Interviewer: The target is an anti-anti-sigma factor from Spirochaetia: MPPSCEVTPSYDYACPVLHIKGEFTQDMEKDLEEHYLAIPAGKRGKVVLDFSETQYINSSGIAILIALITRATDEASSLEFAGLSAHFKKVMEIVGLDDFVTMHETLDEAVSPSQES
The starting design is a minibinder of 87 residues: SKDEKEAEKKMPIYKKKLEELAAKPDDQSKKQREKELAEILAIIDDIKKQIRKNKGNHKIYKELVGYWAIAAKLVLKKMDALGFPFQ

Folding the sequences together gives this model.
């Protein structure tokens, strides 16, 4: 049976990337948390969540992101998002996530080395 | 400092208001649900102001982010009850 949702890490970029495919709901909570915590603490300075293949997000999925932002704050880590639809971006702005997370239109923008500009 | 004392005074207020709003039933009128949503959003705005004033105090900053997280989750619950399309 193919999974309805999947988190896949990539360490091939300048920072760790977690690719989120399918339906981002309560069922993703354990899997996303496990993959995030599997990133060594020394590499969690910037982590990108890639939503470009996410087909569905509900309120439970957004609640998972709120919890992850709280953890990143406790660790002084940076969490960034990429590939969100305009609708999902608006929803996250309503709850105030945009104050804590940079939202990039594409993964390439999120992982680009911008500290030299 | 004045900013630290203000935040410490406000945190029990945030806790009490958010607990009261969380205990309210979901099947109230649309007007009441919109009022509750507006109240939570106002609390979020105030928490964010306190966060900006207290970035230099890690303990207070983390506590304020905790209250933001509680309030944000409650906004999501109220938006669900109003039929907001998250998809």
């Amino acid at each position: 049976m193919p999974p309805s949702c999947e988190v896949t890490p990539s360490y091939d970029y300048a920072c760790p990337v977690l690719h989120i495919k399918g339906e981002f709901t309560q069922d993703m909570e354990k899997d996303l948390e496990e993959h995030y915590l599997a990133i060594p603490a020394g590499k969690r300075g910037k982590v990108v969540l890639d939503f470009s293949e996410t087909q569905y997000i509900n309120s439970s999925g957004i609640a998972i992101l709120i919890a992850l932002i709280t953890r990143a704050t406790d660790e002084a880590s940076s969490l960034e998002f990429a590939g969100l639809s305009a609708h999902f971006k608006k929803v996250m702005e309503i709850v105030g996530l945009d104050d804590f997370v940079t939202m990039h239109e594409t993964l390439d923008e999120a992982v680009s080395p911008s500290q030299e500009s | 400092s004045k900013d630290e004392k203000e935040a410490e005074k406000k945190m029990p207020i945030y806790k009490k208001k958010l607990e009261e709003l969380a205990a309210k039933p979901d099947d109230q009128s649309k007007k009441q649900r919109e009022k509750e949503l507006a109240e939570i959003l106002a609390i979020i705005d105030d928490i964010k102001k306190q966060i900006r004033k207290n970035k230099g105090n890690h303990k207070i900053y983390k506590e304020l982010v905790g209250y933001w997280a509680i309030a944000a989750k409650l906004v999501l619950k109220k938006m669900d009850a109003l039929g907001f399309p998250f998809q």
How does it sit?

Designer: All structures and binding outcomes here are computed, not measured. The binder's third helix lays V65, W68, A72 and L76 across a largely hydrophobic target surface that includes I62, I66, V95 and F100. Its second helix passes the target's D99 and F100, and its terminal loop reaches the target's Y56 and H87.

Interviewer: Is Q87N expected to increase affinity for the target?

Designer: Yes, an increase is expected, and this mutant becomes the running best. The binder's last residue still rests on target Y56, but its hydrogen bond moves from target H87 to the backbone of target I57. Binder F84 also gains contact with target I94, so the shorter amide may seat the loop better.

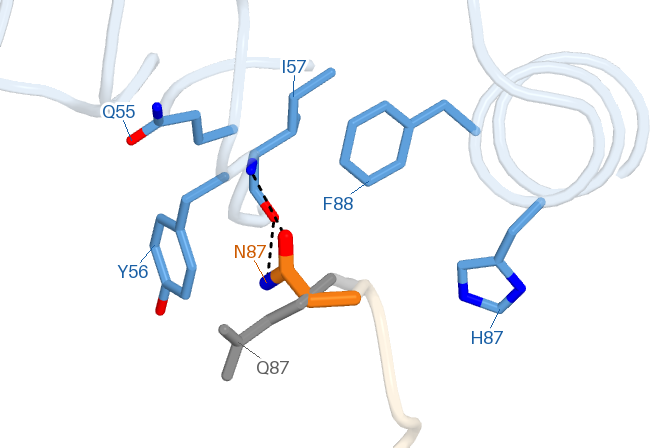
Q87N near target Y56, I57 and H87, with the old side chain gray, the new one orange and target residues blue. Here and below, any dashes link polar atoms that lie close in one sampled model; the text counts only contacts that most of the models share.

Interviewer: Is W68Y+F84L predicted to bind more tightly than the running best?

Designer: No, far less tightly. On helix 3, tryptophan covers target I66, I69, G96, L97 and F100. Tyrosine hydrogen-bonds to the target backbone and keeps F100, but leaves both isoleucines. In the loop, leucine loses phenylalanine's hold on target V91 and I94. Lost hydrophobic coverage is the likely cause, though neither edit can be blamed alone.

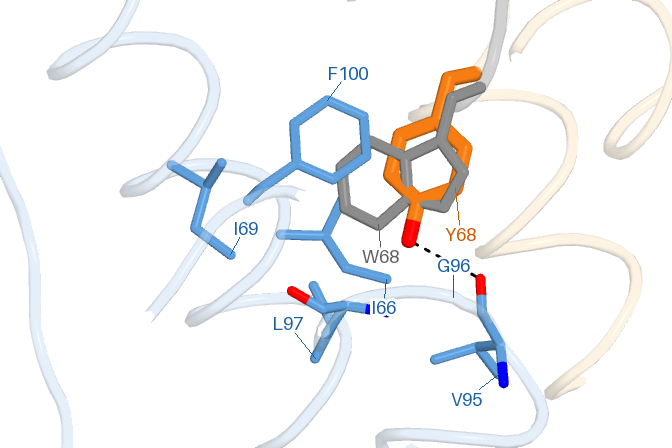
W68Y among target I66, I69, V95, L97 and F100.

Interviewer: With F86M, does the modelled binder become less sticky?

Designer: Yes, it is predicted to be less sticky. This loop phenylalanine lies against target S59, I62 and V91, with a backbone hydrogen bond to target H87. Methionine keeps only S59, and binder F84 loses its contacts too. The ring probably both fills this site and steadies the loop.

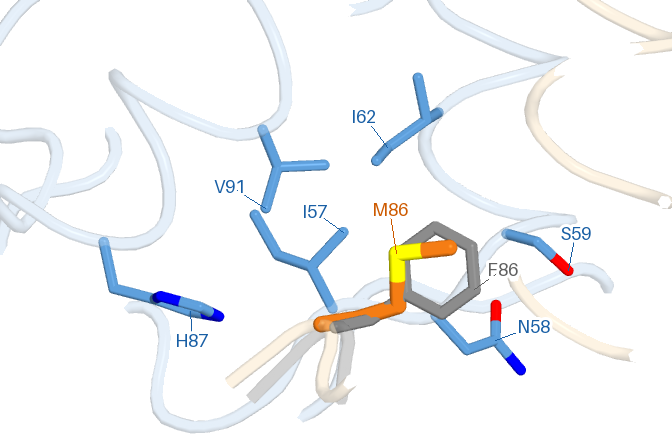
F86M beside target S59, I62, H87 and V91.

Interviewer: Does D80S make a better or a worse binder?

Designer: A far worse one, by prediction. The aspartate on helix 3 hydrogen-bonds to target S59, while serine finds no lasting partner. A carboxylate is a strong acceptor for a hydroxyl, and serine may be too short to replace it.

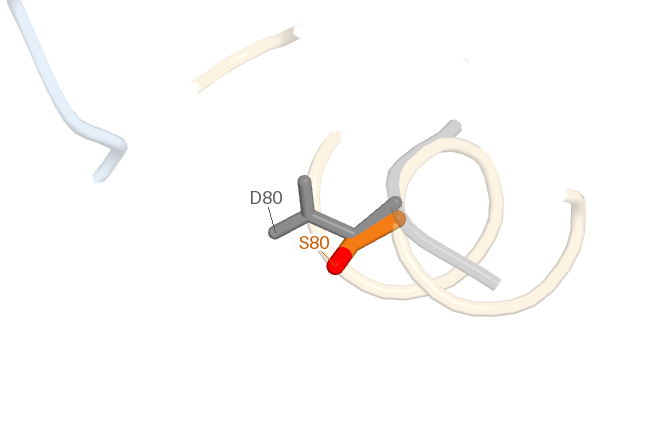
D80S, with the old binder overlaid on the new pose and no target residue near enough to draw.

Interviewer: Does A72S hurt or help binding?

Designer: It hurts predicted binding. This helix 3 position still touches target I66, and serine adds a hydrogen bond to the backbone of target V95. Burying a hydroxyl among hydrophobic groups means stripping away its water, which may cost more than the bond repays.

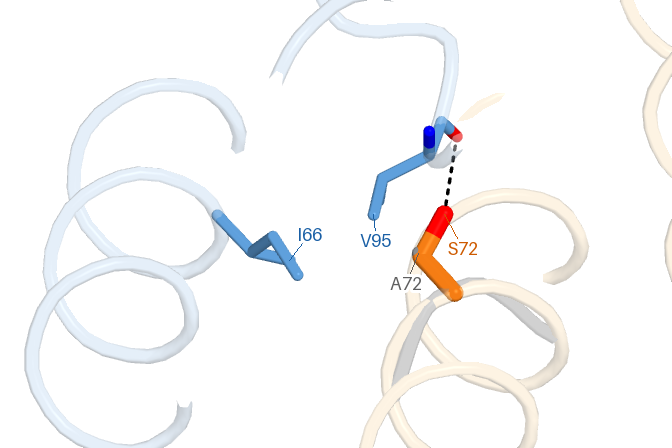
A72S with target I66 and V95.

Interviewer: Should we expect K73L+V75A to raise affinity?

Designer: Yes, a rise is expected, and both helix 3 edits join Q87N in the running best. Leucine keeps lysine's contact with target I66 and adds target A63, while position 75 only grazes target V95 either way. On helix 2, binder L41 and I44 now reach target I94 and V95. Leucine may suit the nonpolar surface, and alanine may let helix 2 approach, but their contributions cannot be separated.

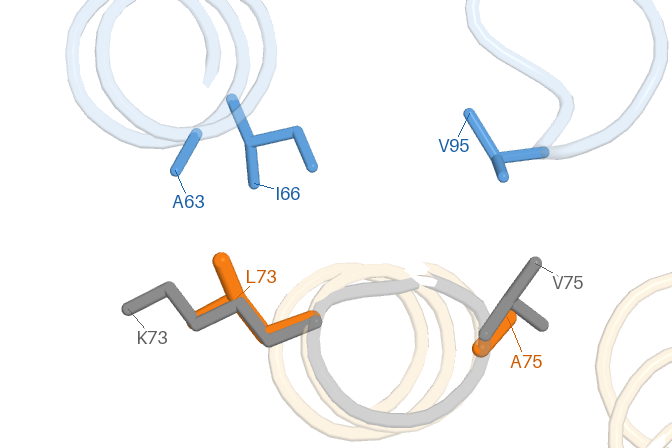
K73L+V75A near target A63, I66 and V95.

Interviewer: Does the K78Q mutant bind more tightly in the prediction?

Designer: No, it is predicted to bind about as tightly, so lysine stays. Neither side chain at this helix 3 position makes a lasting contact with the target, which probably explains the indifference.

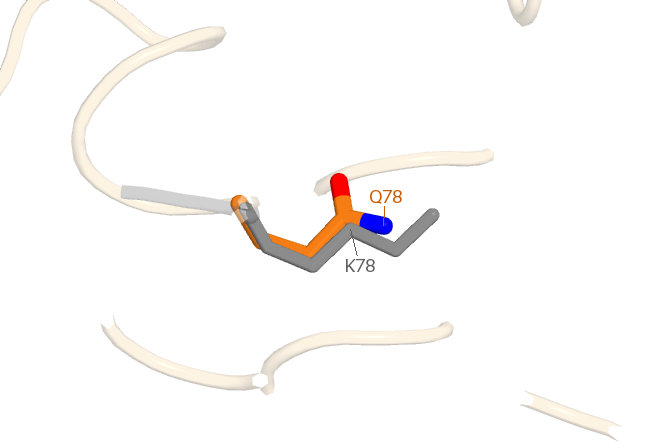
K78Q, with no target residue close enough to show.

Interviewer: Is the binder expected to become less sticky with I51S?

Designer: No, it is predicted to become stickier, and the edit is carried forward. Serine on helix 2 touches target F100 as isoleucine does, and binder K48 and Y61 now meet that ring too. The smaller side chain may give its neighbours room to close around it.

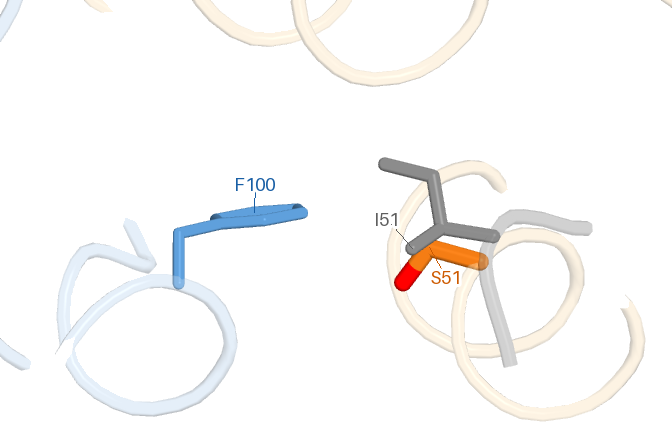
I51S beside target F100.

Interviewer: Is R52K+F84N a better or a worse binder?

Designer: A worse one, as modelled. On helix 2, lysine preserves arginine's salt bridge to target D99. In the loop, asparagine gives up target V91 and I94 and merely brushes target Y56, while binder P85 loses its backbone hydrogen bond to target H87. The contacts point toward the loop, although neither edit is tested alone.

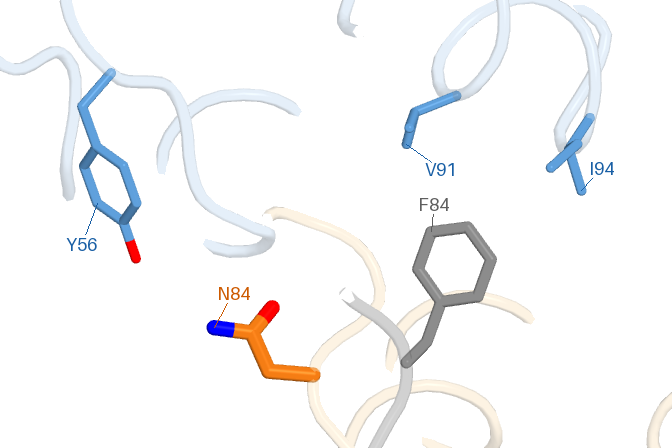
F84N with target Y56, V91 and I94.

Interviewer: Does K48R hurt or help?

Designer: Neither, in the prediction, and the running best is unchanged. This helix 2 lysine lies along target G96, D99 and F100 and pairs with target D98. Arginine adds a salt bridge to D99, but binder L76 and M79 slip off target V95. The changes may offset each other, or charge pairing here may simply matter little.

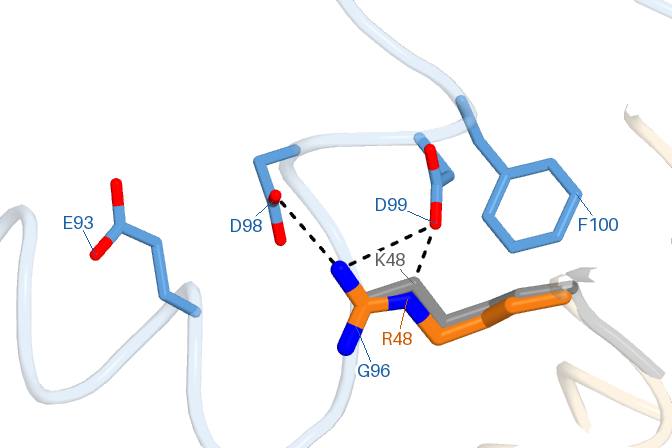
K48R near target G96, D98, D99 and F100.

Interviewer: Is L76Q expected to increase affinity?

Designer: No, a decrease is expected. From helix 3, leucine nestles among target S59, I62, A63 and V95, whereas glutamine retains only S59. A polar amide seems poorly matched to this mostly hydrophobic site.

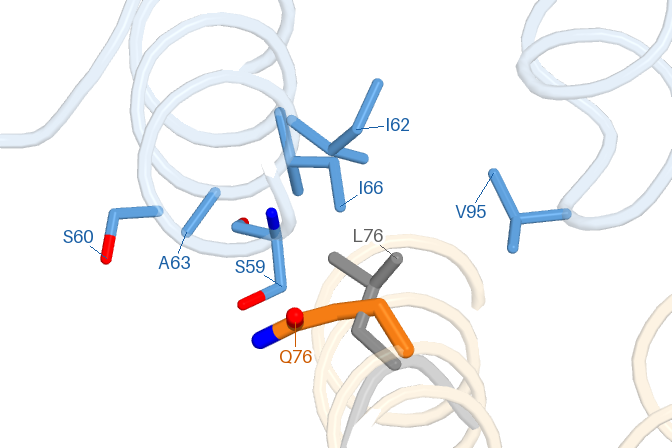
L76Q among target S59, I62, A63 and V95.

Interviewer: Is R52M+P85L modelled as binding more tightly than the running best?

Designer: No, less tightly. Uncharged methionine forfeits the salt bridge to target D99, although binder K48 picks one up. The loop leucine keeps the backbone hydrogen bond to target H87 and adds contact with target V91, but binder L76 loses target S59 and A63. The missing charge, the loss of proline's stiffness, or both could be responsible.

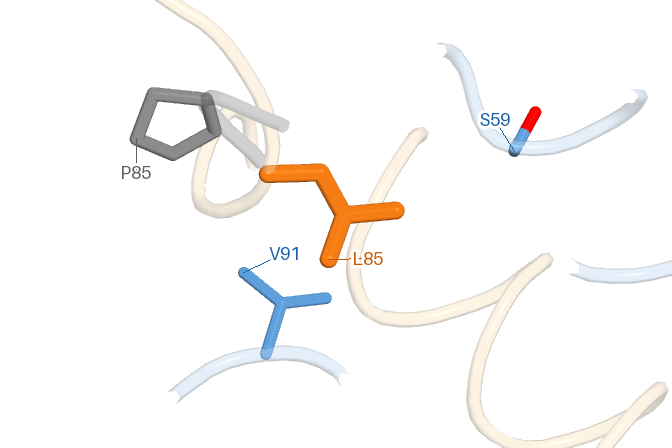
P85L with target S59 and V91.

Interviewer: With M79I, does predicted stickiness fall?

Designer: Yes, it falls. Methionine reaches from helix 3 to target I94 and V95, which isoleucine only skims, and binder F84 loses target V91. Both side chains are hydrophobic, so the difference probably lies in methionine's length and flexibility.

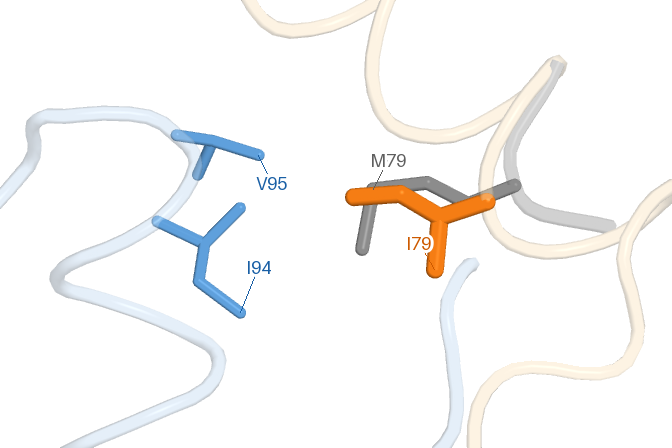
M79I beside target I94 and V95.

Interviewer: Does F86D turn this into a better or a worse binder?

Designer: A worse binder is predicted. Aspartate abandons the ring's contacts with target S59, I62 and V91 and hardly reaches target H87. As with methionine, neighbouring contacts loosen as well. A short, charged group appears unable to stand in for the ring's broad nonpolar face.

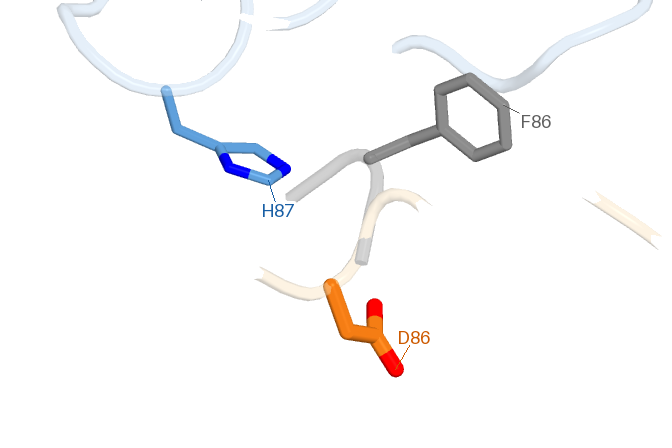
F86D near target H87, with the old binder overlaid on the new pose.

Interviewer: Say whether L76Y+F86L hurts or helps.

Designer: It hurts computed binding. Tyrosine keeps target I62 and V95 and adds I66 and V91, including a hydrogen bond to the V91 backbone, but leaves S59 and A63. Leucine at binder position 86 loses target I62 and V91. Distant contacts, such as binder K62 with target D74, also disappear. The bulkier tyrosine may shift the helix, or losing the loop's ring may be enough by itself.

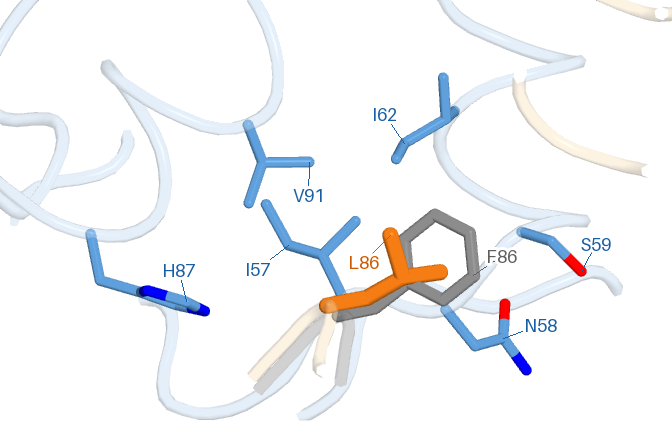
F86L among target N58, S59, I62, H87 and V91.

Interviewer: Is higher affinity expected from H58R?

Designer: No, essentially no change is expected, so histidine stays. Arginine on helix 3 keeps the hydrogen bond to the backbone of target T73, adds another to that of D74 and touches target A76. These extra contacts bring no evident benefit, and the structure doesn't show why.

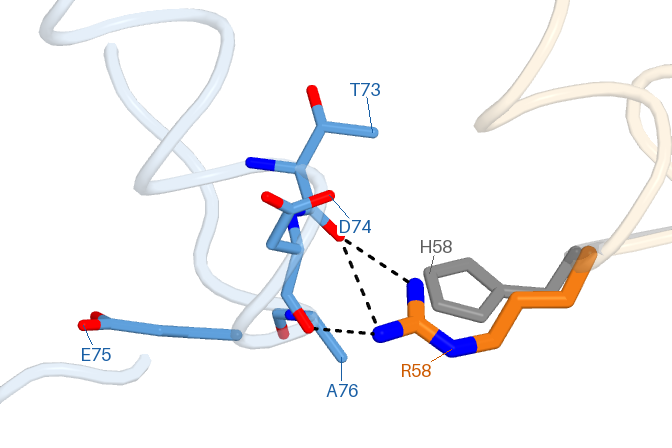
H58R near target T73, D74 and A76.

Interviewer: Is the K48G mutant predicted to bind more tightly?

Designer: No, about as tightly, and the edit is not kept. Glycine gives up the salt bridge to target D98 and nearly all contact with target G96, D99 and F100. Taken with the arginine result, this suggests the side chain contributes little despite touching so much.

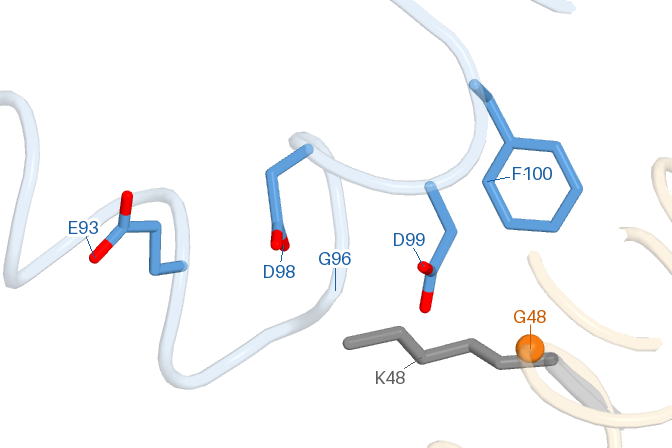
K48G with target G96, D98, D99 and F100.

Interviewer: Which design comes out best overall?

Designer: The one carrying I51S+K73L+V75A+Q87N. It is predicted to bind far better than the start, and its interface is modelled with confidence. Its sequence is: SKDEKEAEKKMPIYKKKLEELAAKPDDQSKKQREKELAEILAIIDDIKKQSRKNKGNHKIYKELVGYWAIAALLALKKMDALGFPFN

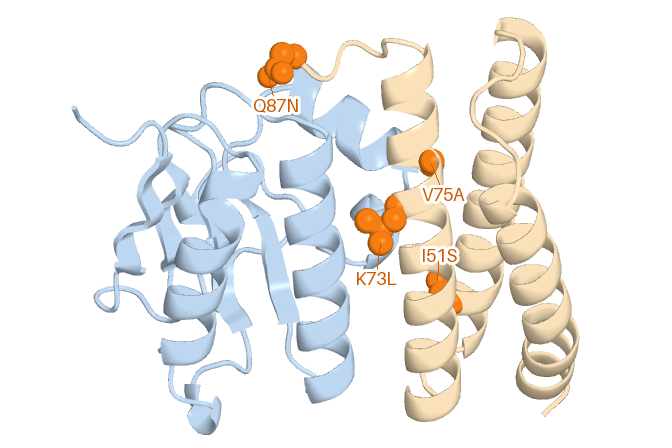
The final complex, with the target pale blue, the binder pale orange and side chains that differ from the start as orange spheres.

Interviewer: What does this target want from a binder?

Designer: The predictions favor well-fitted hydrophobic side chains over the target's I62, I66, V91, I94 and V95. On the binder, that means alanine at 72, leucine at 76, a long, flexible methionine at 79 and phenylalanine at 86. They also favor the aromatic W68 and F84, and L73 together with A75, though that evidence comes from paired edits.

Among polar binder residues, they strongly favor aspartate at 80 facing target S59. They also prefer asparagine at 87 by the backbone of target I57, and a small serine at 51 beside target F100. A positive charge at 52, opposite target D99, may be worth keeping, while the edits at binder positions 48, 58 and 78 make little difference.

They argue against polar replacements at 72, 76 and 86, against shortening 79 or 80, and against giving up the large aromatic side chains. An added hydrogen bond or salt bridge is not, by itself, a reason to expect tighter binding.